# Side-Chain Replacements in a Minibinder for a Ferric Uptake Regulator

The target was a Fur family transcriptional regulator (ferric uptake regulator) from Desulfallaceae.

Target sequence: MNASHEIFQILKDSGYKLTRQRRVIIDALAKHNRPVTAQEIYLQVRKNLPSISQDTLYRNLEVLAFVRVVNRIRVRGGDRFELAEQHHHHFICLKCGEVKCLKGCPIGPQQLSEANKNNLEVLYHNFELSGYCEKCRHRKEG

Starting binder sequence: NREQERIFRRLARAYARGDRRVAREEYGMTDREFDRLYRRNYRRFRRDVRRNGRGLDPDELRGLIRRTSIIQFIAILDQYEEAQARRNQ

Computed backbone of the complex, before any changes:
Amino acid sequence: MNASHEIFQILKDSGYKLTRQRRVIIDALAKHNRPVTAQEIYLQVRKNLPSISQDTLYRNLEVLAFVRVVNRIRVRGGDRFELAEQHHHHFICLKCGEVKCLKGCPIGPQQLSEANKNNLEVLYHNFELSGYCEKCRHRKEG
Amino acid sequence: NREQERIFRRLARAYARGDRRVAREEYGMTDREFDRLYRRNYRRFRRDVRRNGRGLDPDELRGLIRRTSIIQFIAILDQYEEAQARRNQ
Repeated sequence: MNASHEIFQILKDSGYKLTRQRRVIIDALAKHNRPVTAQEIYLQVRKNLPSISQDTLYRNLEVLAFVRVVNRIRVRGGDRFELAEQHHHHFICLKCGEVKCLKGCPIGPQQLSEANKNNLEVLYHNFELSGYCEKCRHRKEG
Repeated sequence: NREQERIFRRLARAYARGDRRVAREEYGMTDREFDRLYRRNYRRFRRDVRRNGRGLDPDELRGLIRRTSIIQFIAILDQYEEAQARRNQ
């Protein structure tokens, strides 16, 4: 995804504005190099918006996730959030909830061609692997 | 290193072009105003990428540059709006 111009266009096309609150949330997400919890975002956002409620933060994250400016990753122990990025995929540990970013994209021209043959317009895709991370698979005694 | 600097310069220019368009079309910021604020924030932008980019492969570096350019543009918008607010007092 290109930087802010794509974020702005996504919001505009969906009927939303890049409000001050959303800019502070996006800034907080951009400063992390991994998916983070809503609580982590809240604590960082409060530094710039000390009166923001947790409810207001969550509702903004919901809007940003709905329009796909933000990815919401559902994991054990609560959701994680990151700025959306094309061809950015995850592994999720089913035991400890660790989220690892995967390199590479398994969706290639063949998959897109198949959608076109069926008169489908592809806007985005998700790819996710679930299993046990190296720590949790090592500790599987059975 | 030289490859990382080349990647940075190429992407920074591309992101600046997109950000300038957004600033002009959606915020009414002239290109001169944008360029002034961009220059004001450029040293920090470059420093943050160099510091946080150590040891990153090219894909990781591209992601870092994108995220850091978003942070920079938000700072530019904030600085512009602060100046506008003072003018309207």

All structures and effects on binding were inferred from computed models rather than measured.

## 1. Glutamate 26 to arginine

In the binder's first helix, Glu26 lay against the target's Phe8 and formed a salt bridge with its Lys12. With arginine in its place, predicted binding was greatly diminished. The variant could not be placed reliably on the target, probably because a positive charge now faced the lysine. It was set aside.

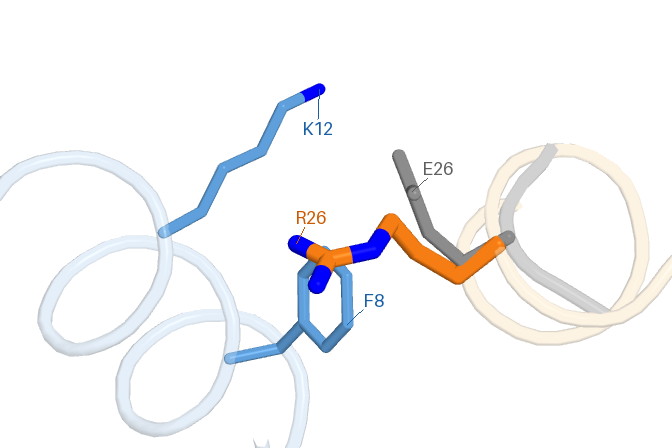
Glutamate 26 to arginine, overlaid on the earlier pose near target Phe8 and Lys12, with the old side chain gray, the new one orange and target residues blue. Only one of the repeated predictions is pictured each time, with dashes for its possible hydrogen bonds; the text follows the consensus of the predictions, so the two can differ.

## 2. Aspartate 57 to asparagine

Asp57, in a binder loop, paired with the target's Lys103. The takeaway for asparagine was that modelled binding deteriorated. Asn57 only grazed the lysine. Since the two side chains are similar in size, the missing charge was the likely cause, and aspartate stayed.

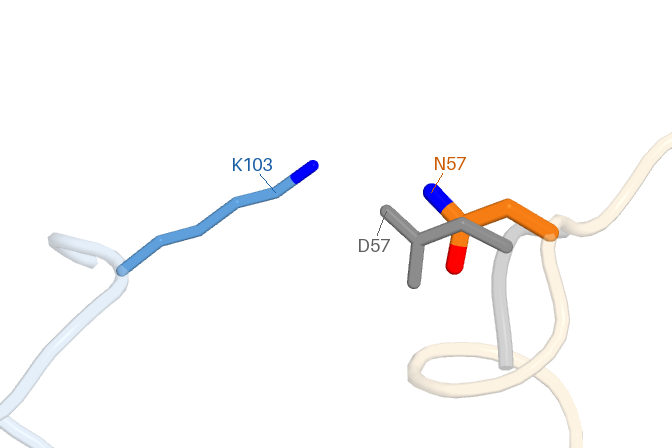
Aspartate 57 to asparagine, with target Lys103.

## 3. Aspartate 57 to asparagine and glutamate 60 to aspartate

Like Asp57, Glu60 in the binder's third helix formed a salt bridge with target Lys103. Replacing both loosened the computed hold. Asp60 kept its bridge, but Asn57 made no lasting contact. The shorter acid evidently did not make up for the loss at position 57, and neither replacement was kept.

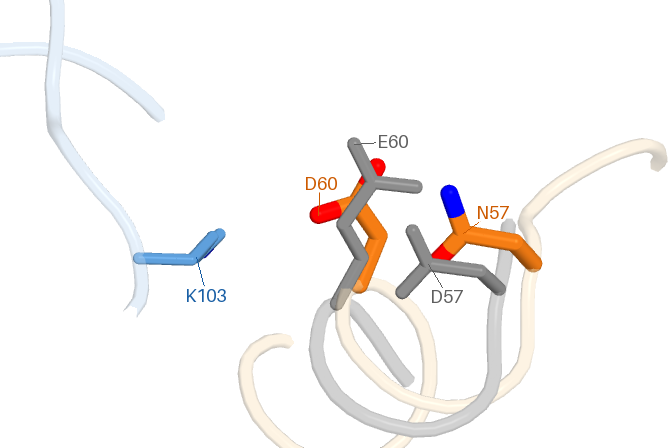
Aspartate 57 to asparagine and glutamate 60 to aspartate, with target Lys103.

## 4. Glutamate 26 to aspartate

This replacement shortened the binder side chain that touched target Phe8 and Lys12 while preserving its charge. In its presence, predicted binding was diminished. Asp26 still paired with Lys12 but no longer lay against Phe8, which binder Phe73 now touched. Reach apparently mattered as well as charge, and glutamate remained.

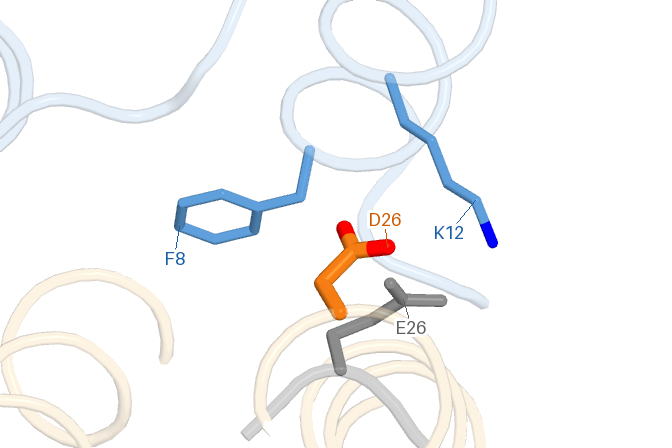
Glutamate 26 to aspartate, with target Phe8 and Lys12.

## 5. Arginine 21 to glutamate and isoleucine 70 to aspartate

Binder Arg21, in the first helix, brushed target His5, while Ile70, in the third, rested on target Ala3 and Ile7. Modelled binding deteriorated sharply, and no dependable complex emerged. Pressing a carboxylate against nonpolar residues was a plausible cause, although the charge reversal at position 21 could have contributed. Both were rejected.

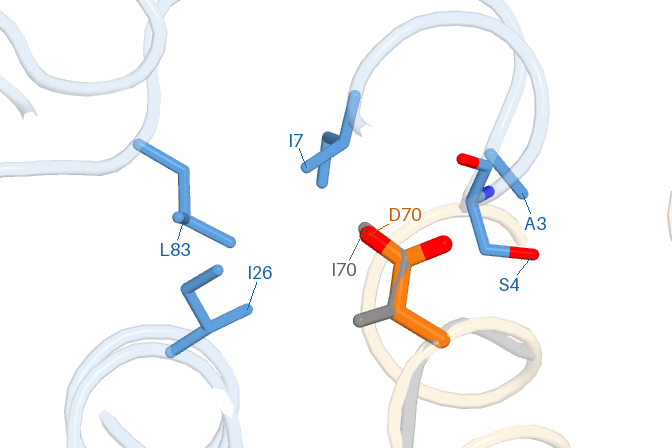
Isoleucine 70 to aspartate, overlaid on the earlier pose among target Ala3, Ser4, Ile7, Ile26 and Leu83.

## 6. Tyrosine 15 to leucine and glutamine 72 to methionine

Tyr15, in the binder's first helix, covered target Asn2 and Ala3; Gln72, in the third, had no consistent partner on the target. The predicted hold was neither tighter nor looser. Leu15 only skimmed Ala3 and Met72 stayed out of contact, while binder Ile70 picked up target Ser4. That gain may have offset the smaller side chain at position 15. The working design stood.

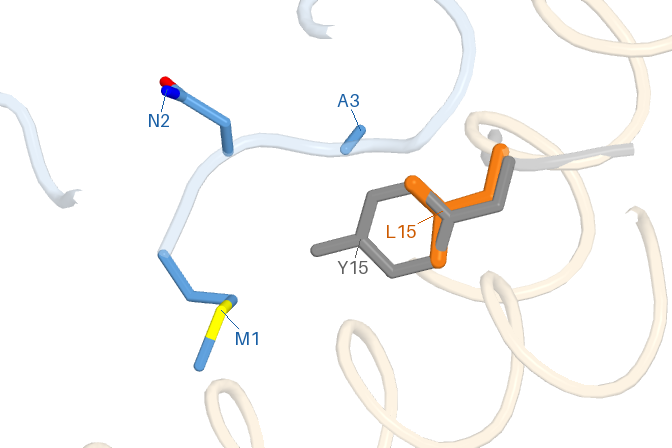
Tyrosine 15 to leucine, with target Met1, Asn2 and Ala3.

## 7. Leucine 77 to glutamate and aspartate 78 to glutamine

These neighbors in the binder's third helix both faced target Arg23, Leu77 touching it lightly and Asp78 forming a salt bridge. With both replacements, computed binding was greatly diminished and the binder's placement became uncertain. Shifting the negative charge along the helix may have sacrificed both a well-placed ion pair and a nonpolar surface. The variant was dropped.

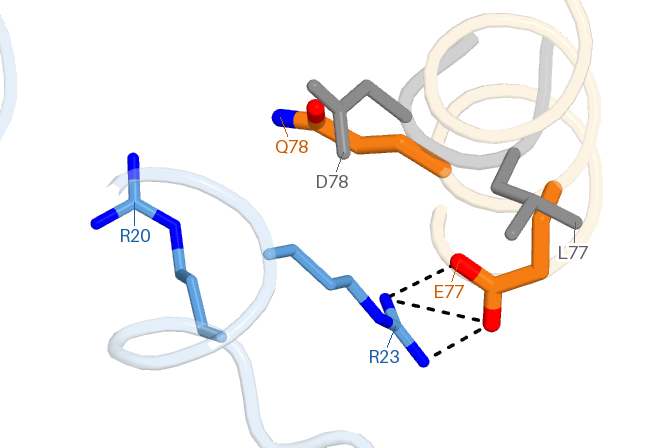
Leucine 77 to glutamate and aspartate 78 to glutamine, with target Arg20 and Arg23.

## 8. Aspartate 19 to glutamine and tyrosine 27 to phenylalanine

In the binder's first helix, Asp19 hydrogen-bonded to target Ser4, and Tyr27 brushed target Leu18 and Arg23. Here the takeaway was that predicted binding improved, and the variant became the working design.

Gln19 only grazed Asn2 and Ser4, and Phe27 only grazed Leu18, so their contacts did not explain the gain. Elsewhere, binder Phe73 moved from target Ser4 to Phe8, Glu26 shifted its packing from Phe8 to Lys12, and Ile70 left Ala3. This resettling may have helped, but neither replacement could be credited alone.

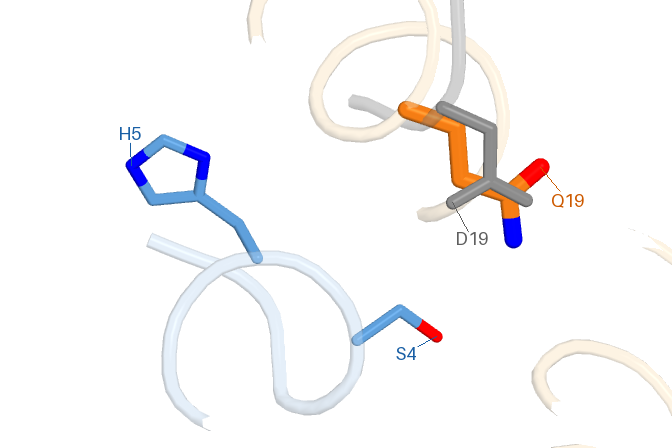
Aspartate 19 to glutamine, with target Ser4 and His5.

## 9. Glutamate 26 to serine

Binder Glu26 now lay along target Lys12 and paired with its charge. With serine, the modelled hold was far looser, and no convincing arrangement was found. Serine lacks both charge and reach, which may explain why it cost more than aspartate had. Glutamate was retained.

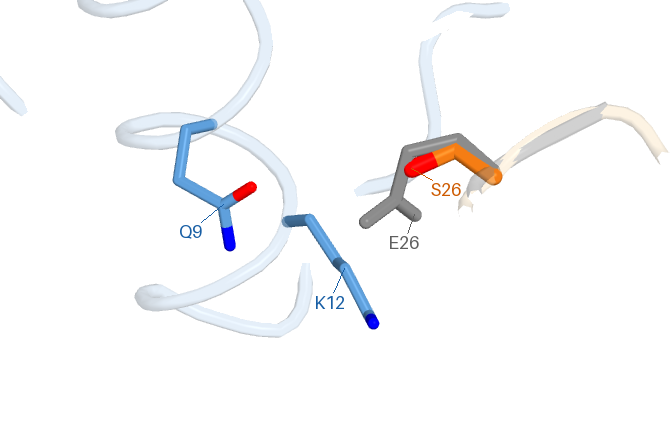
Glutamate 26 to serine, overlaid on the earlier pose near target Gln9 and Lys12.

## 10. Arginine 66 to lysine

Arg66, in the binder's third helix, touched target Ala3 and hydrogen-bonded to the backbone of Ala84. In the presence of lysine, predicted binding was essentially unaffected. Lys66 kept the backbone bond and traded the Ala3 contact for a salt bridge with target Glu85, apparently an even exchange. The working design kept arginine.

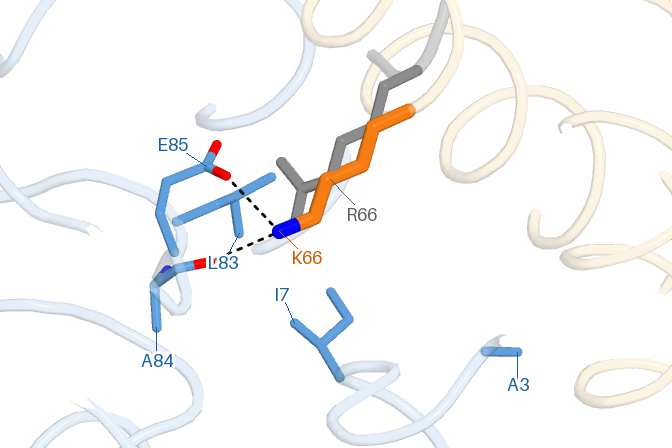
Arginine 66 to lysine, with target Ala3, Ile7, Leu83, Ala84 and Glu85.

## 11. Isoleucine 74 to aspartate

Ile74, in the binder's third helix, nestled among target Phe8, Arg23, Ile26 and Asp27. With aspartate, computed binding deteriorated. Asp74 formed a salt bridge with Arg23 but sat close to the negative Asp27 and gave up the nonpolar packing. The new ion pair probably could not repay those costs, and isoleucine stayed.

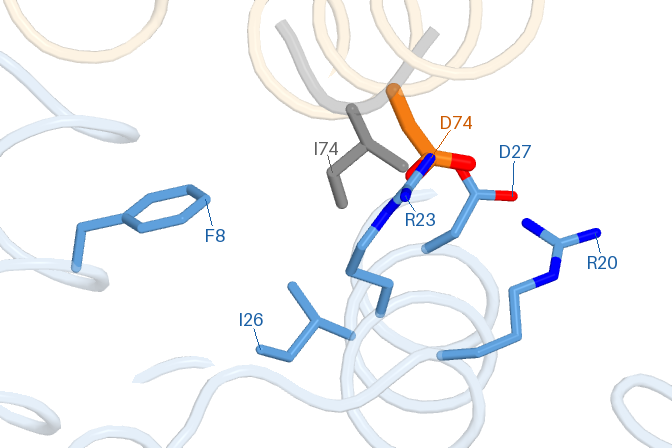
Isoleucine 74 to aspartate, with target Phe8, Arg20, Arg23, Ile26 and Asp27.

## 12. Tyrosine 15 to leucine and valine 22 to threonine

Along the binder's first helix, Tyr15 rested on target Asn2 and Ala3, and Val22 on His5. The pair of replacements loosened the predicted hold. Both new residues made only glancing contacts, and binder Arg66 lost its bond to target Ala84. Leu15 had been tolerated in variant 6, which cast suspicion on the polar threonine, though the differing backgrounds left this unproven. Neither was kept.

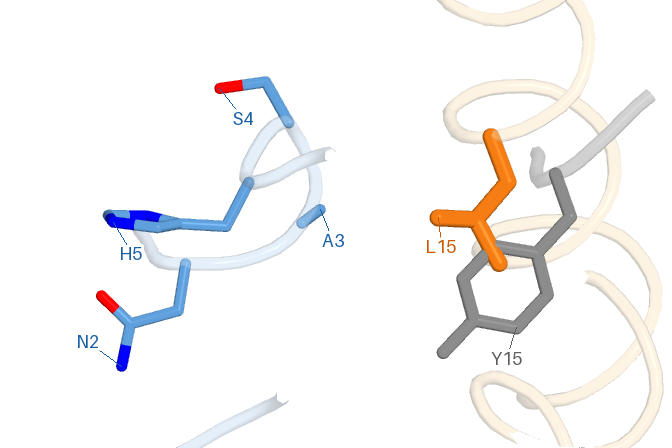
Tyrosine 15 to leucine, with target Asn2, Ala3, Ser4 and His5.

## 13. Arginine 21 to histidine and isoleucine 70 to lysine

Binder Arg21 still brushed target His5, and Ile70 lay against target Ile7. With these replacements, modelled binding was greatly diminished, leaving no trustworthy complex, and the variant was discarded. Together with variant 5, this suggested that the nonpolar site around position 70 disfavored either charge, although Arg21 had been replaced both times.

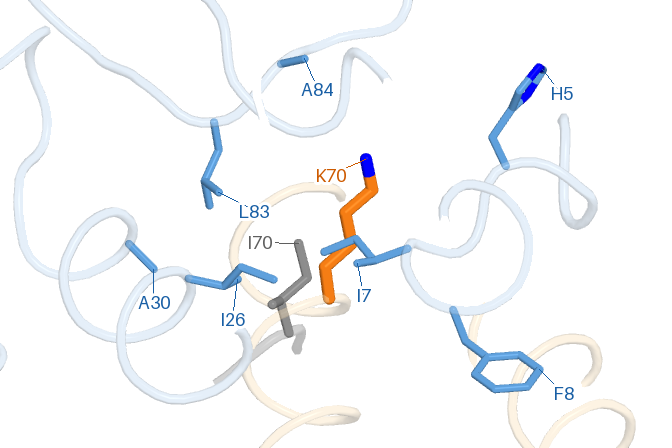
Isoleucine 70 to lysine, with target His5, Ile7, Phe8, Ile26, Ala30, Leu83 and Ala84.

## 14. Phenylalanine 27 to tyrosine and arginine 67 to aspartate

Binder Phe27 lightly touched target Leu18, while Arg67, in the third helix, lay across target Ala30 and Asn33. Predicted binding deteriorated severely, and the binder's position was unresolved. Tyrosine had been compatible with the starting complex, so the short, acidic Asp67 was the likelier cause, though it was not tested alone. The working design was unchanged.

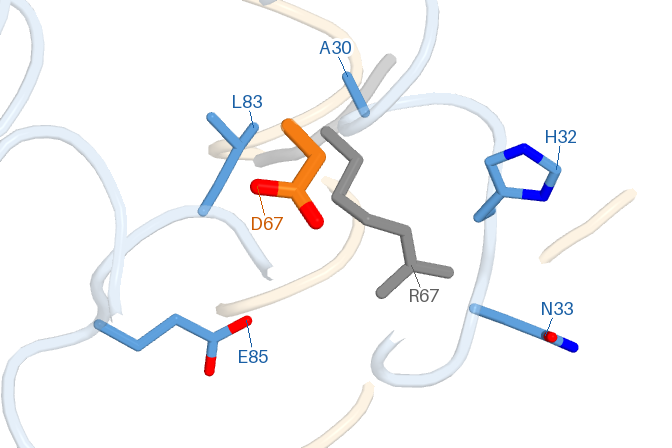
Arginine 67 to aspartate, with target Ala30, His32, Asn33, Leu83 and Glu85.

## 15. Glutamate 26 to glutamine and glutamate 81 to phenylalanine

Binder Glu26 paired with target Lys12, and Glu81, in the third helix, with target Arg23. The computed hold became far looser, with no credible docking. Neutralizing partners of both basic residues was the probable reason, but the two effects could not be separated. Both glutamates stayed.

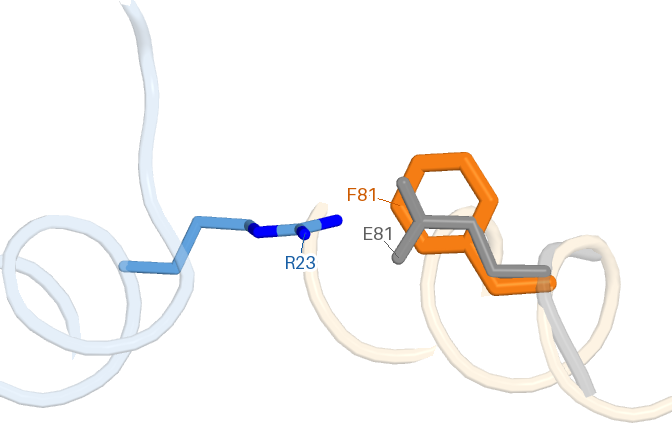
Glutamate 81 to phenylalanine, overlaid on the earlier pose near target Arg23.

## 16. Leucine 77 to isoleucine

Binder Leu77 made only slight contact with target Leu18 and Arg23. In the presence of isoleucine, predicted binding was enhanced. Ile77 settled against Arg23, while binder Glu26 exchanged its packing on Lys12 for a hydrogen bond to the backbone of target Leu18. Branching nearer the backbone may have fitted the arginine better without disturbing the neighboring acids. This variant became the working design.

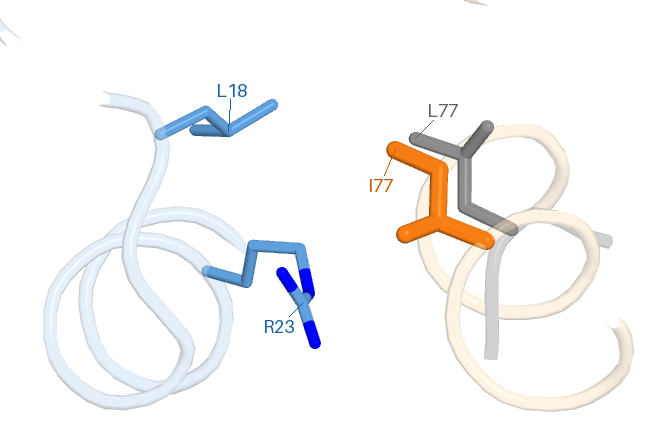
Leucine 77 to isoleucine, with target Leu18 and Arg23.

## The final design

Variant 16 was the best overall, with a confidently modelled interface and far better predicted binding than the start. It carried aspartate 19 to glutamine, tyrosine 27 to phenylalanine and leucine 77 to isoleucine.

Final binder sequence: NREQERIFRRLARAYARGQRRVAREEFGMTDREFDRLYRRNYRRFRRDVRRNGRGLDPDELRGLIRRTSIIQFIAIIDQYEEAQARRNQ

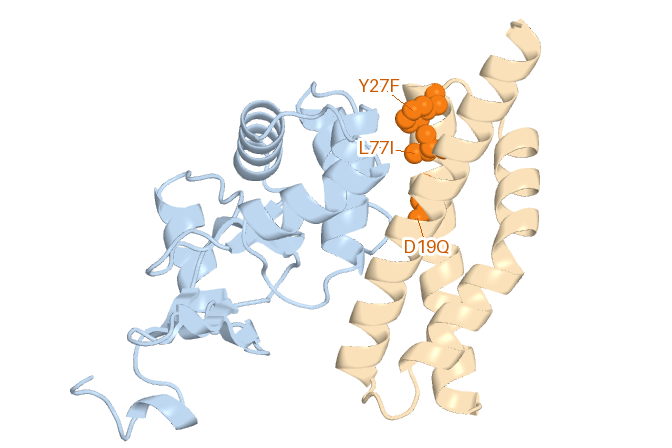
The final complex, with the target pale blue, the binder pale orange and side chains differing from the start as orange spheres.

## What the target wanted from a binder

The predictions favored a nonpolar face on the binder's third helix. Ile70, Ile71, Phe73 and Ile74 together covered target Ile7, Phe8, Ile26 and Ala30, and Ile77 rested on Arg23. From the first helix, Tyr15, Val22 and Phe27 added packing on target Ala3, Phe8 and Leu18, respectively.

Around this face, the models favored binder acids opposite target bases: Asp57 at Lys103, and Asp78 and Glu81 at Arg23. Position 26 did best as glutamate, although in the final model it bonded to the Leu18 backbone and binder Glu25 paired with Lys12. Position 66 accepted arginine or lysine, and the long Arg67 appeared worth keeping.

The changes to avoid, on these predictions, were charges at binder positions 70, 74 and 77, shortening or neutralizing Glu26 or reversing its charge, and removing the acids facing Lys103 and Arg23. The evidence was most direct for positions 26, 57 and 74, where those changes were tested singly.